Substitutions in a minibinder against a 2'-5' RNA ligase family protein

The target is a 2'-5' RNA ligase family protein from Bacteroidota, possibly one domain of it. The site combines strands bearing aromatic side chains and histidines with many lysines and arginines.

Target sequence: MTVKKYFLAIVIPPPLFEKVEAVKQKLFEQNSLKGALRSPAHITLHRPFEWKEEKENELIETLSAFNFTPTFNVELNNFSFFEPRVIYVDVVPNNDLLNLYNALKLHAKKELKLFNEVNDMRGYHPHVTVAFRDLKKPMFYELKTCFENEKLTGIFAINNFSLLKLEKKWEVLKTFSFNNL

Starting minibinder, 64 residues: SLSDDDSDFGIFLFMQFVPPNSELEKKLQAYLASLSDEELDRLYAEAFGDAGPELFNRIVAALQ

All structures and binding effects here are computed, and none has been measured. Each trial is compared with the parent sequence, the best design so far, which changes only when a variant ranks better. Residues belong to the binder unless marked as the target's.

Trial 1. What happens with D8->F and L35->S, both in loops?

Result: Predicted affinity falls. F8 keeps target F132 and adds target H42, while S35 retains the backbone hydrogen bond to target K137. Losing a negative charge, or the bond from F48 to target R47, may outweigh the added packing.

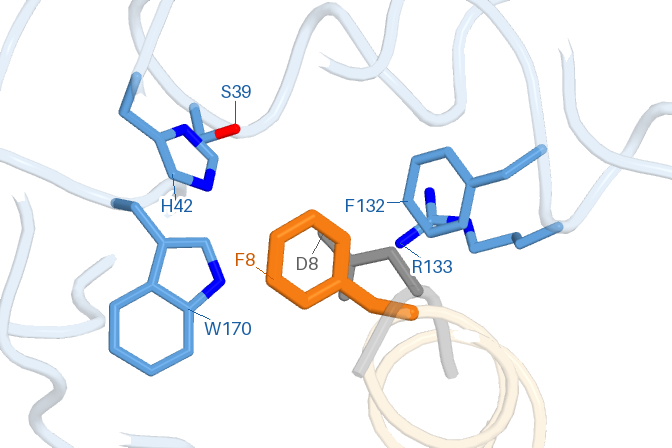
D8->F with target H42 and F132; the old side chain is gray, the new orange and target residues blue. Dashes in these pictures mark polar contacts in a single prediction; some don't hold up in repeat predictions, and the text doesn't count them.

Trial 2. How do F17->Y in helix 1 and D41->V in helix 3 fare?

Result: The pair ranks worse. Y17 gains a hydrogen bond to target E117, but valine gives up the salt bridges to target R85 and K136, plausibly the greater cost.

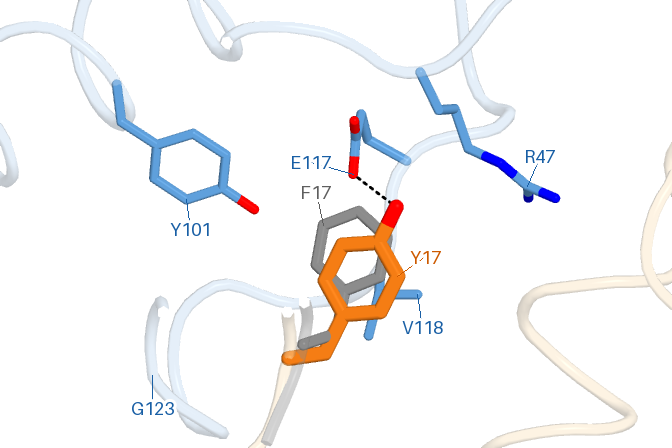
F17->Y with target Y101, E117 and V118.

Trial 3. Do S3->D and D4->T in the N-terminal loop matter?

Result: The ranking is about the same. Position 3 stays marginal, and position 4 loses a backbone hydrogen bond to target R133, which seems dispensable here.

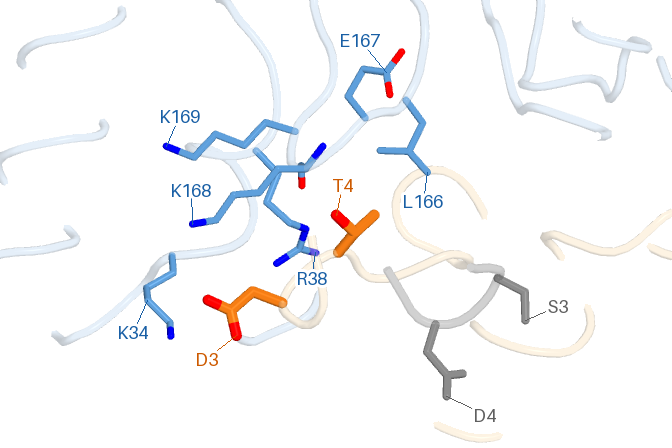
S3->D and D4->T near target K34 and R38, with the old binder overlaid on the new pose.

Trial 4. What does Q16->P do in helix 1?

Result: Predicted affinity hardly moves. Packing against target Y124 goes, but the backbone hydrogen bond with target H125 survives.

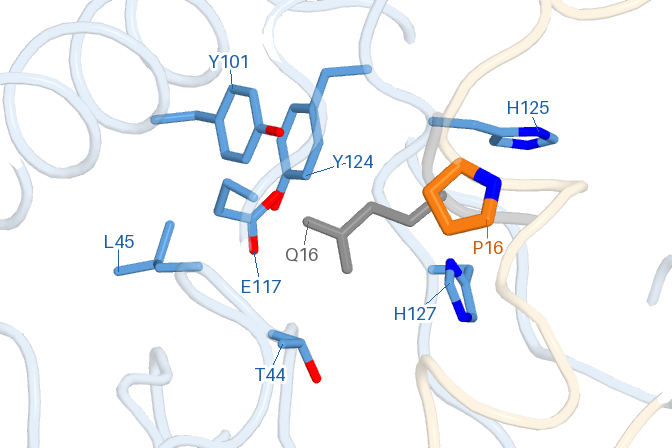
Q16->P with target Y124, H125 and H127.

Trial 5. What follows from D5->E in the first loop and D37->A in helix 3?

Result: The variant is expected to be a much weaker binder, and cannot be placed reliably on the target. In the parent sequence, D5 rests against target R38, while D37 forms a salt bridge to target R85 and a hydrogen bond to the backbone of target K137. Losing that carboxylate is the likelier cause.

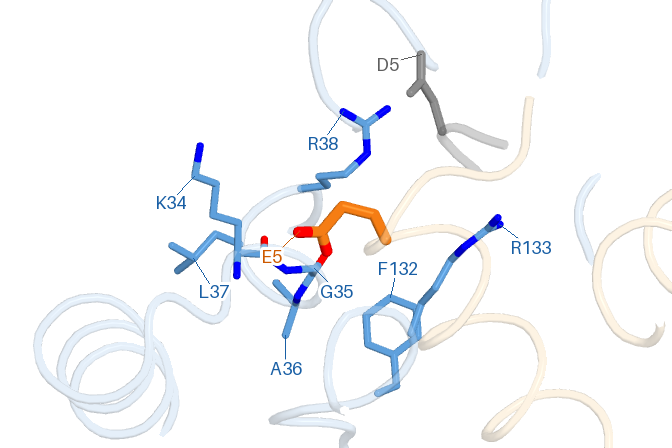
D5->E near target R38, with the variant overlaid on the earlier pose.

Trial 6. How do D6->E, S7->A, M15->F and K26->R act together?

Result: The set is computed to be roughly neutral. Position 15 extends its packing from target F82 to target V86, Y88, H125 and H127, while A7 loses a hydrogen bond to target R133. E6 keeps the salt bridge to target K5, and position 26 still has no lasting contact.

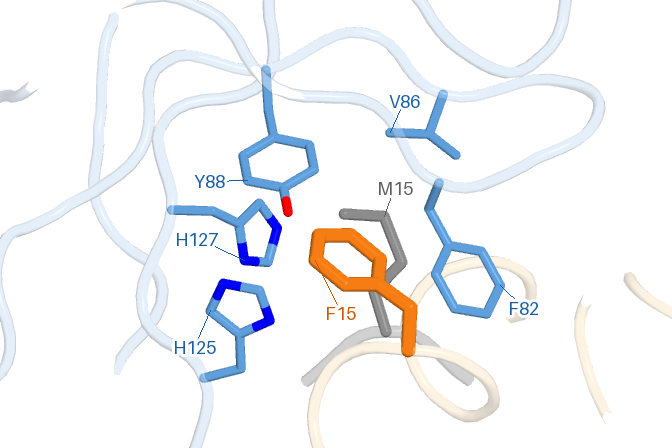
M15->F with target F82, Y88 and H127.

Trial 7. What about F12->L in helix 1 with L40->E in helix 3?

Result: The calculation disfavors them. The smaller L12 only grazes target H127, where phenylalanine packed. E40 gains a salt bridge to target K137 but leaves target P84, so reduced nonpolar packing at either position could be responsible.

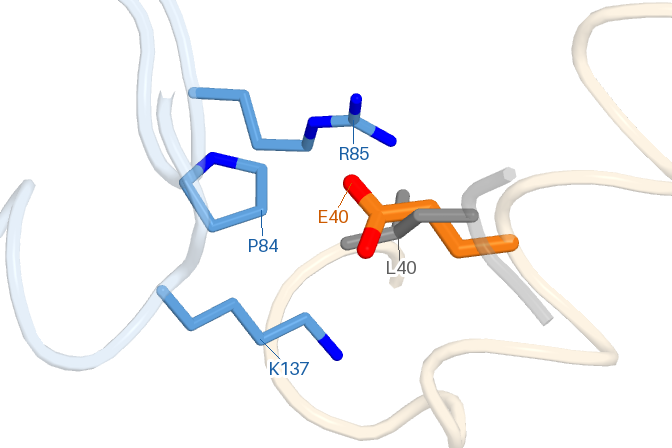
L40->E with target P84, R85 and K137.

Trial 8. How does F17->Y fare alone?

Result: Predicted affinity rises, and Y17 enters the parent sequence. The ring leaves target Y101 but stays against target E117 and V118, and a hydrogen bond to that glutamate appears, presumably through the hydroxyl. This points to D41->V as the liability in trial 2.

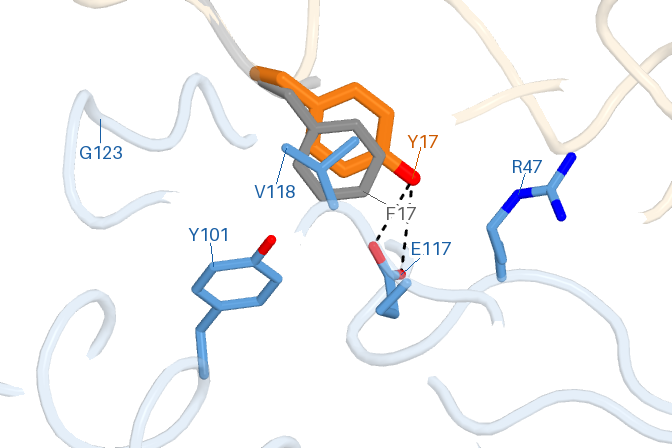
F17->Y with target R47, E117 and V118.

Trial 9. What comes of M15->V in helix 1 and F48->D in a loop?

Result: The pair ranks better, and both are carried forward. V15 keeps target F82 and adds packing with target Y88 and H127, plus a backbone hydrogen bond to target H125. V18, E25 and L28 also meet target F82, suggesting a closer fit. D48 loses the backbone bond to target R47, though its charge may suit this basic site. Neither effect is isolated.

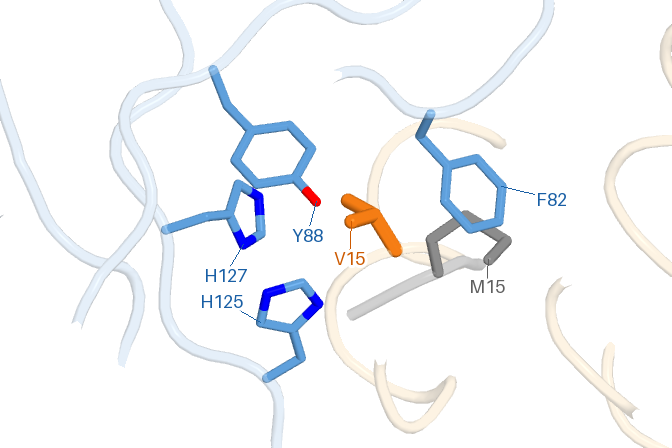
M15->V with target F82, Y88, H125 and H127.

Trial 10. What does L40->K do in helix 3?

Result: Predicted affinity falls sharply. Leucine lies against target R85 and K137, probably along their hydrocarbon stems, whereas lysine only brushes target P84 and R85. Lost packing and repulsion between positive charges may both contribute.

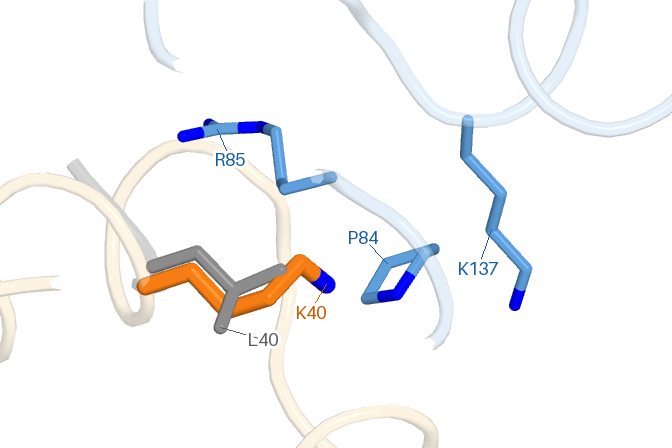
L40->K with target P84, R85 and K137.

Trial 11. How does Q29->R in helix 2 compare?

Result: It is computed to be unfavorable. Glutamine packs against target E83 and hydrogen bonds to its backbone, while arginine forms a salt bridge with it instead. The charge pair apparently does not repay the lost fit.

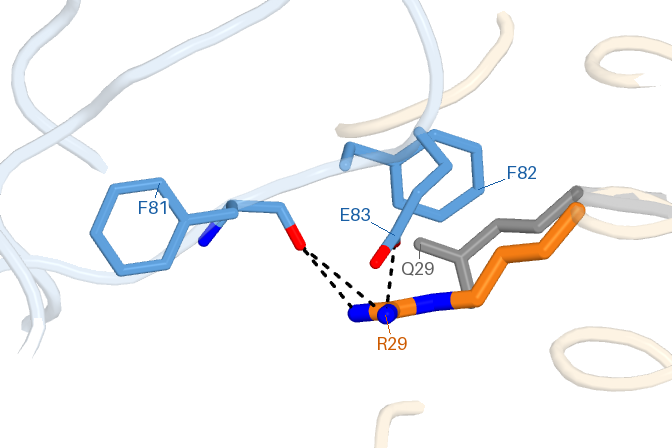
Q29->R with target F81, F82 and E83.

Trial 12. What is the effect of F9->M, L28->S, L40->V and V60->K?

Result: The variant ranks far worse. Packing shrinks at all four positions: M9 loses target F7 and H42, S28 nearly loses target F82, V40 loses target K137, and K60 loses target R122. The cost may be cumulative.

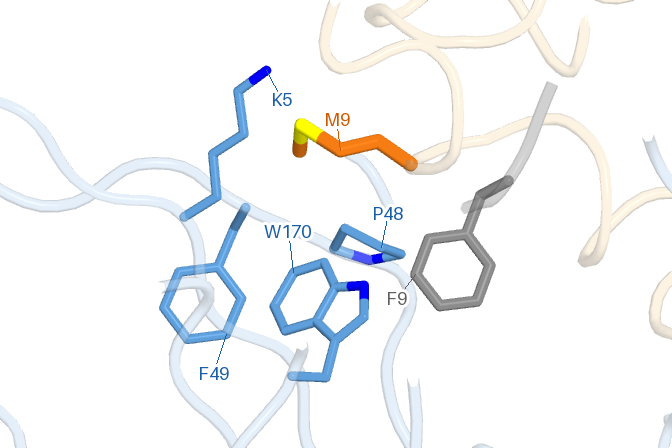
F9->M near target P48 and W170, with the old binder overlaid on the new pose.

Trial 13. And D6->T, F9->Y, D37->V and Y44->F?

Result: This is expected to be a weaker binder. T6 and V37 forfeit salt bridges to target K5 and R85 respectively, and Y9 keeps only target P48. F44 still lies against target R85. The missing acids are plausible causes, though neither is tested alone.

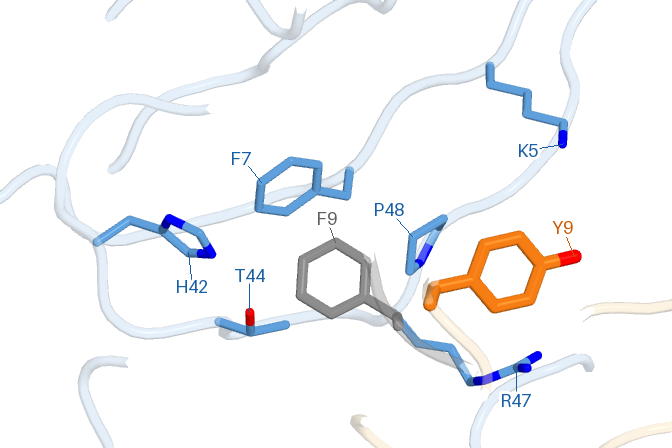
F9->Y with target F7, H42 and P48.

Trial 14. What does Q16->P do in the current parent sequence?

Result: It ranks worse. Proline keeps the backbone bond with target H125 but trades target T44 for target H127, and L13 and G49 both lose target R47. Since it is neutral in trial 4, its effect seems to depend on the surrounding sequence.

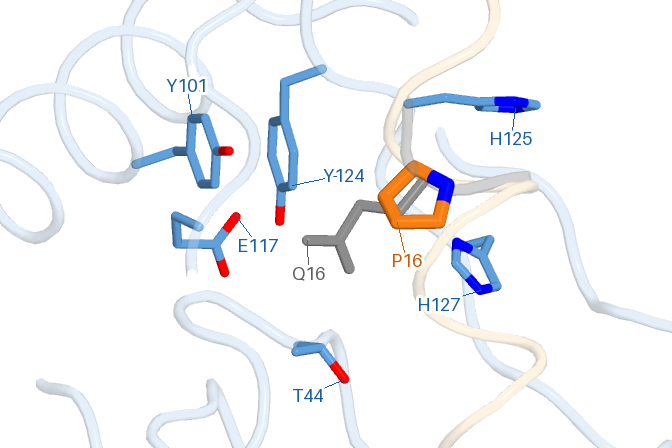
Q16->P with target T44, Y124 and H125.

Trial 15. How do F14->V and V15->T in helix 1 fare?

Result: Predicted affinity falls. Position 14 loses its faint contact with target F82, and T15 keeps that residue but loses target Y88, H125 and H127. Threonine is about valine's size, so its polarity may be the difficulty.

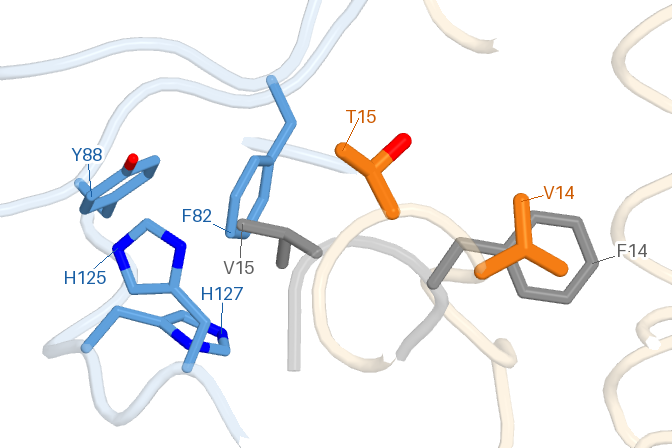
F14->V and V15->T with target F82, Y88 and H127.

Trial 16. What happens with S7->A and F9->Y in the first loop?

Result: The ranking is essentially unchanged. A7 loses a backbone bond to target R133, and Y9 loses target F7 and H42. The contacts do not explain why this costs so little.

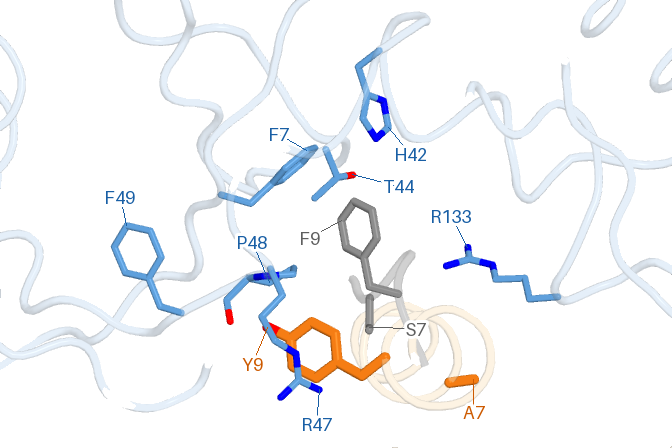
S7->A and F9->Y with target F7, P48 and R133.

Trial 17. What follows from D5->E, F12->E, L13->M and K26->R?

Result: The calculation favors the set, and all four join the parent sequence. In helix 1, F12 packs only against target F132, whereas E12 also reaches target V86 and T129 and hydrogen bonds to target H127 and T129. M13 keeps target R47 and adds target T44. E5 and R26 make no lasting contact, so the gain probably arises in helix 1.

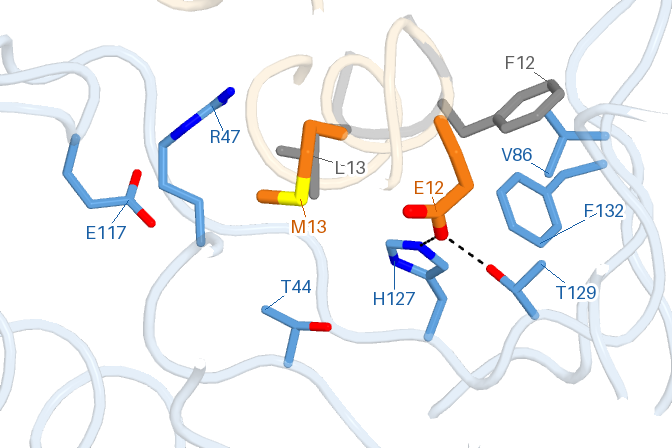
F12->E and L13->M with target T44, R47, H127 and T129.

Trial 18. How do E12->D, L40->F, D41->N and G49->Y compare?

Result: Together they are computed to be unfavorable. The shorter D12 keeps only the bond to target H127, F40 loses target K137, and neutral N41 loses both salt bridges. Y49 adds contacts with target K5, P48 and N116, apparently without compensating.

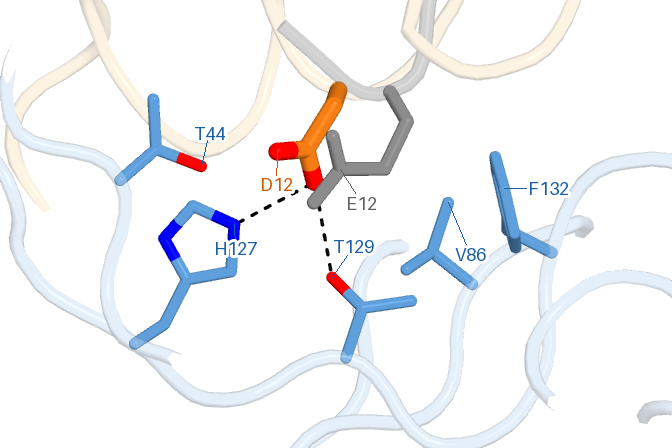
E12->D with target H127, T129 and F132.

The best design comes from trial 17 and ranks far better than the start. It carries D5->E, F12->E, L13->M, M15->V, F17->Y, K26->R and F48->D.

Final sequence: SLSDEDSDFGIEMFVQYVPPNSELERKLQAYLASLSDEELDRLYAEADGDAGPELFNRIVAALQ

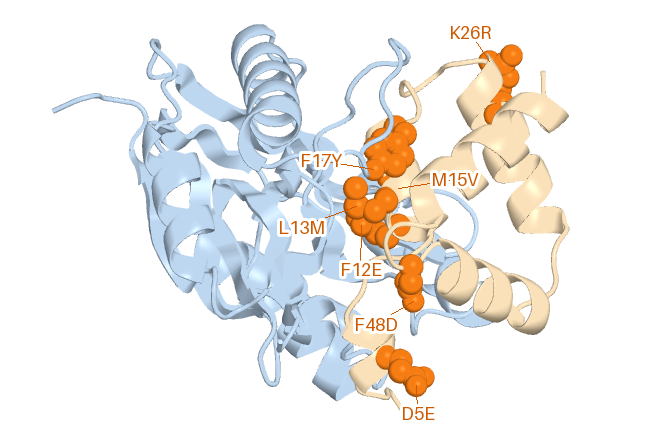
The final complex, with the target pale blue, the binder pale orange and side chains that differ from the start as orange spheres.

In helix 1, the predictions favor tyrosine at 17 to hydrogen bond with target E117. They also favor, though only in combined substitutions, a nonpolar residue at 15 against target F82 and Y88, and a glutamate at 12 long enough to reach both target H127 and T129. Helix 2 contributes L28 against target F82 and glutamine at 29 for the backbone of target E83. In helix 3, they favor aspartates at 37 and 41 facing target R85, K136 and K137, with leucine at 40 packed alongside.

The first few residues appear more tolerant. The predictions argue against removing the helix 3 aspartates, placing a charge at 40 or arginine at 29, putting proline at 16 beside V15 and Y17, or trimming several hydrophobic contacts at once.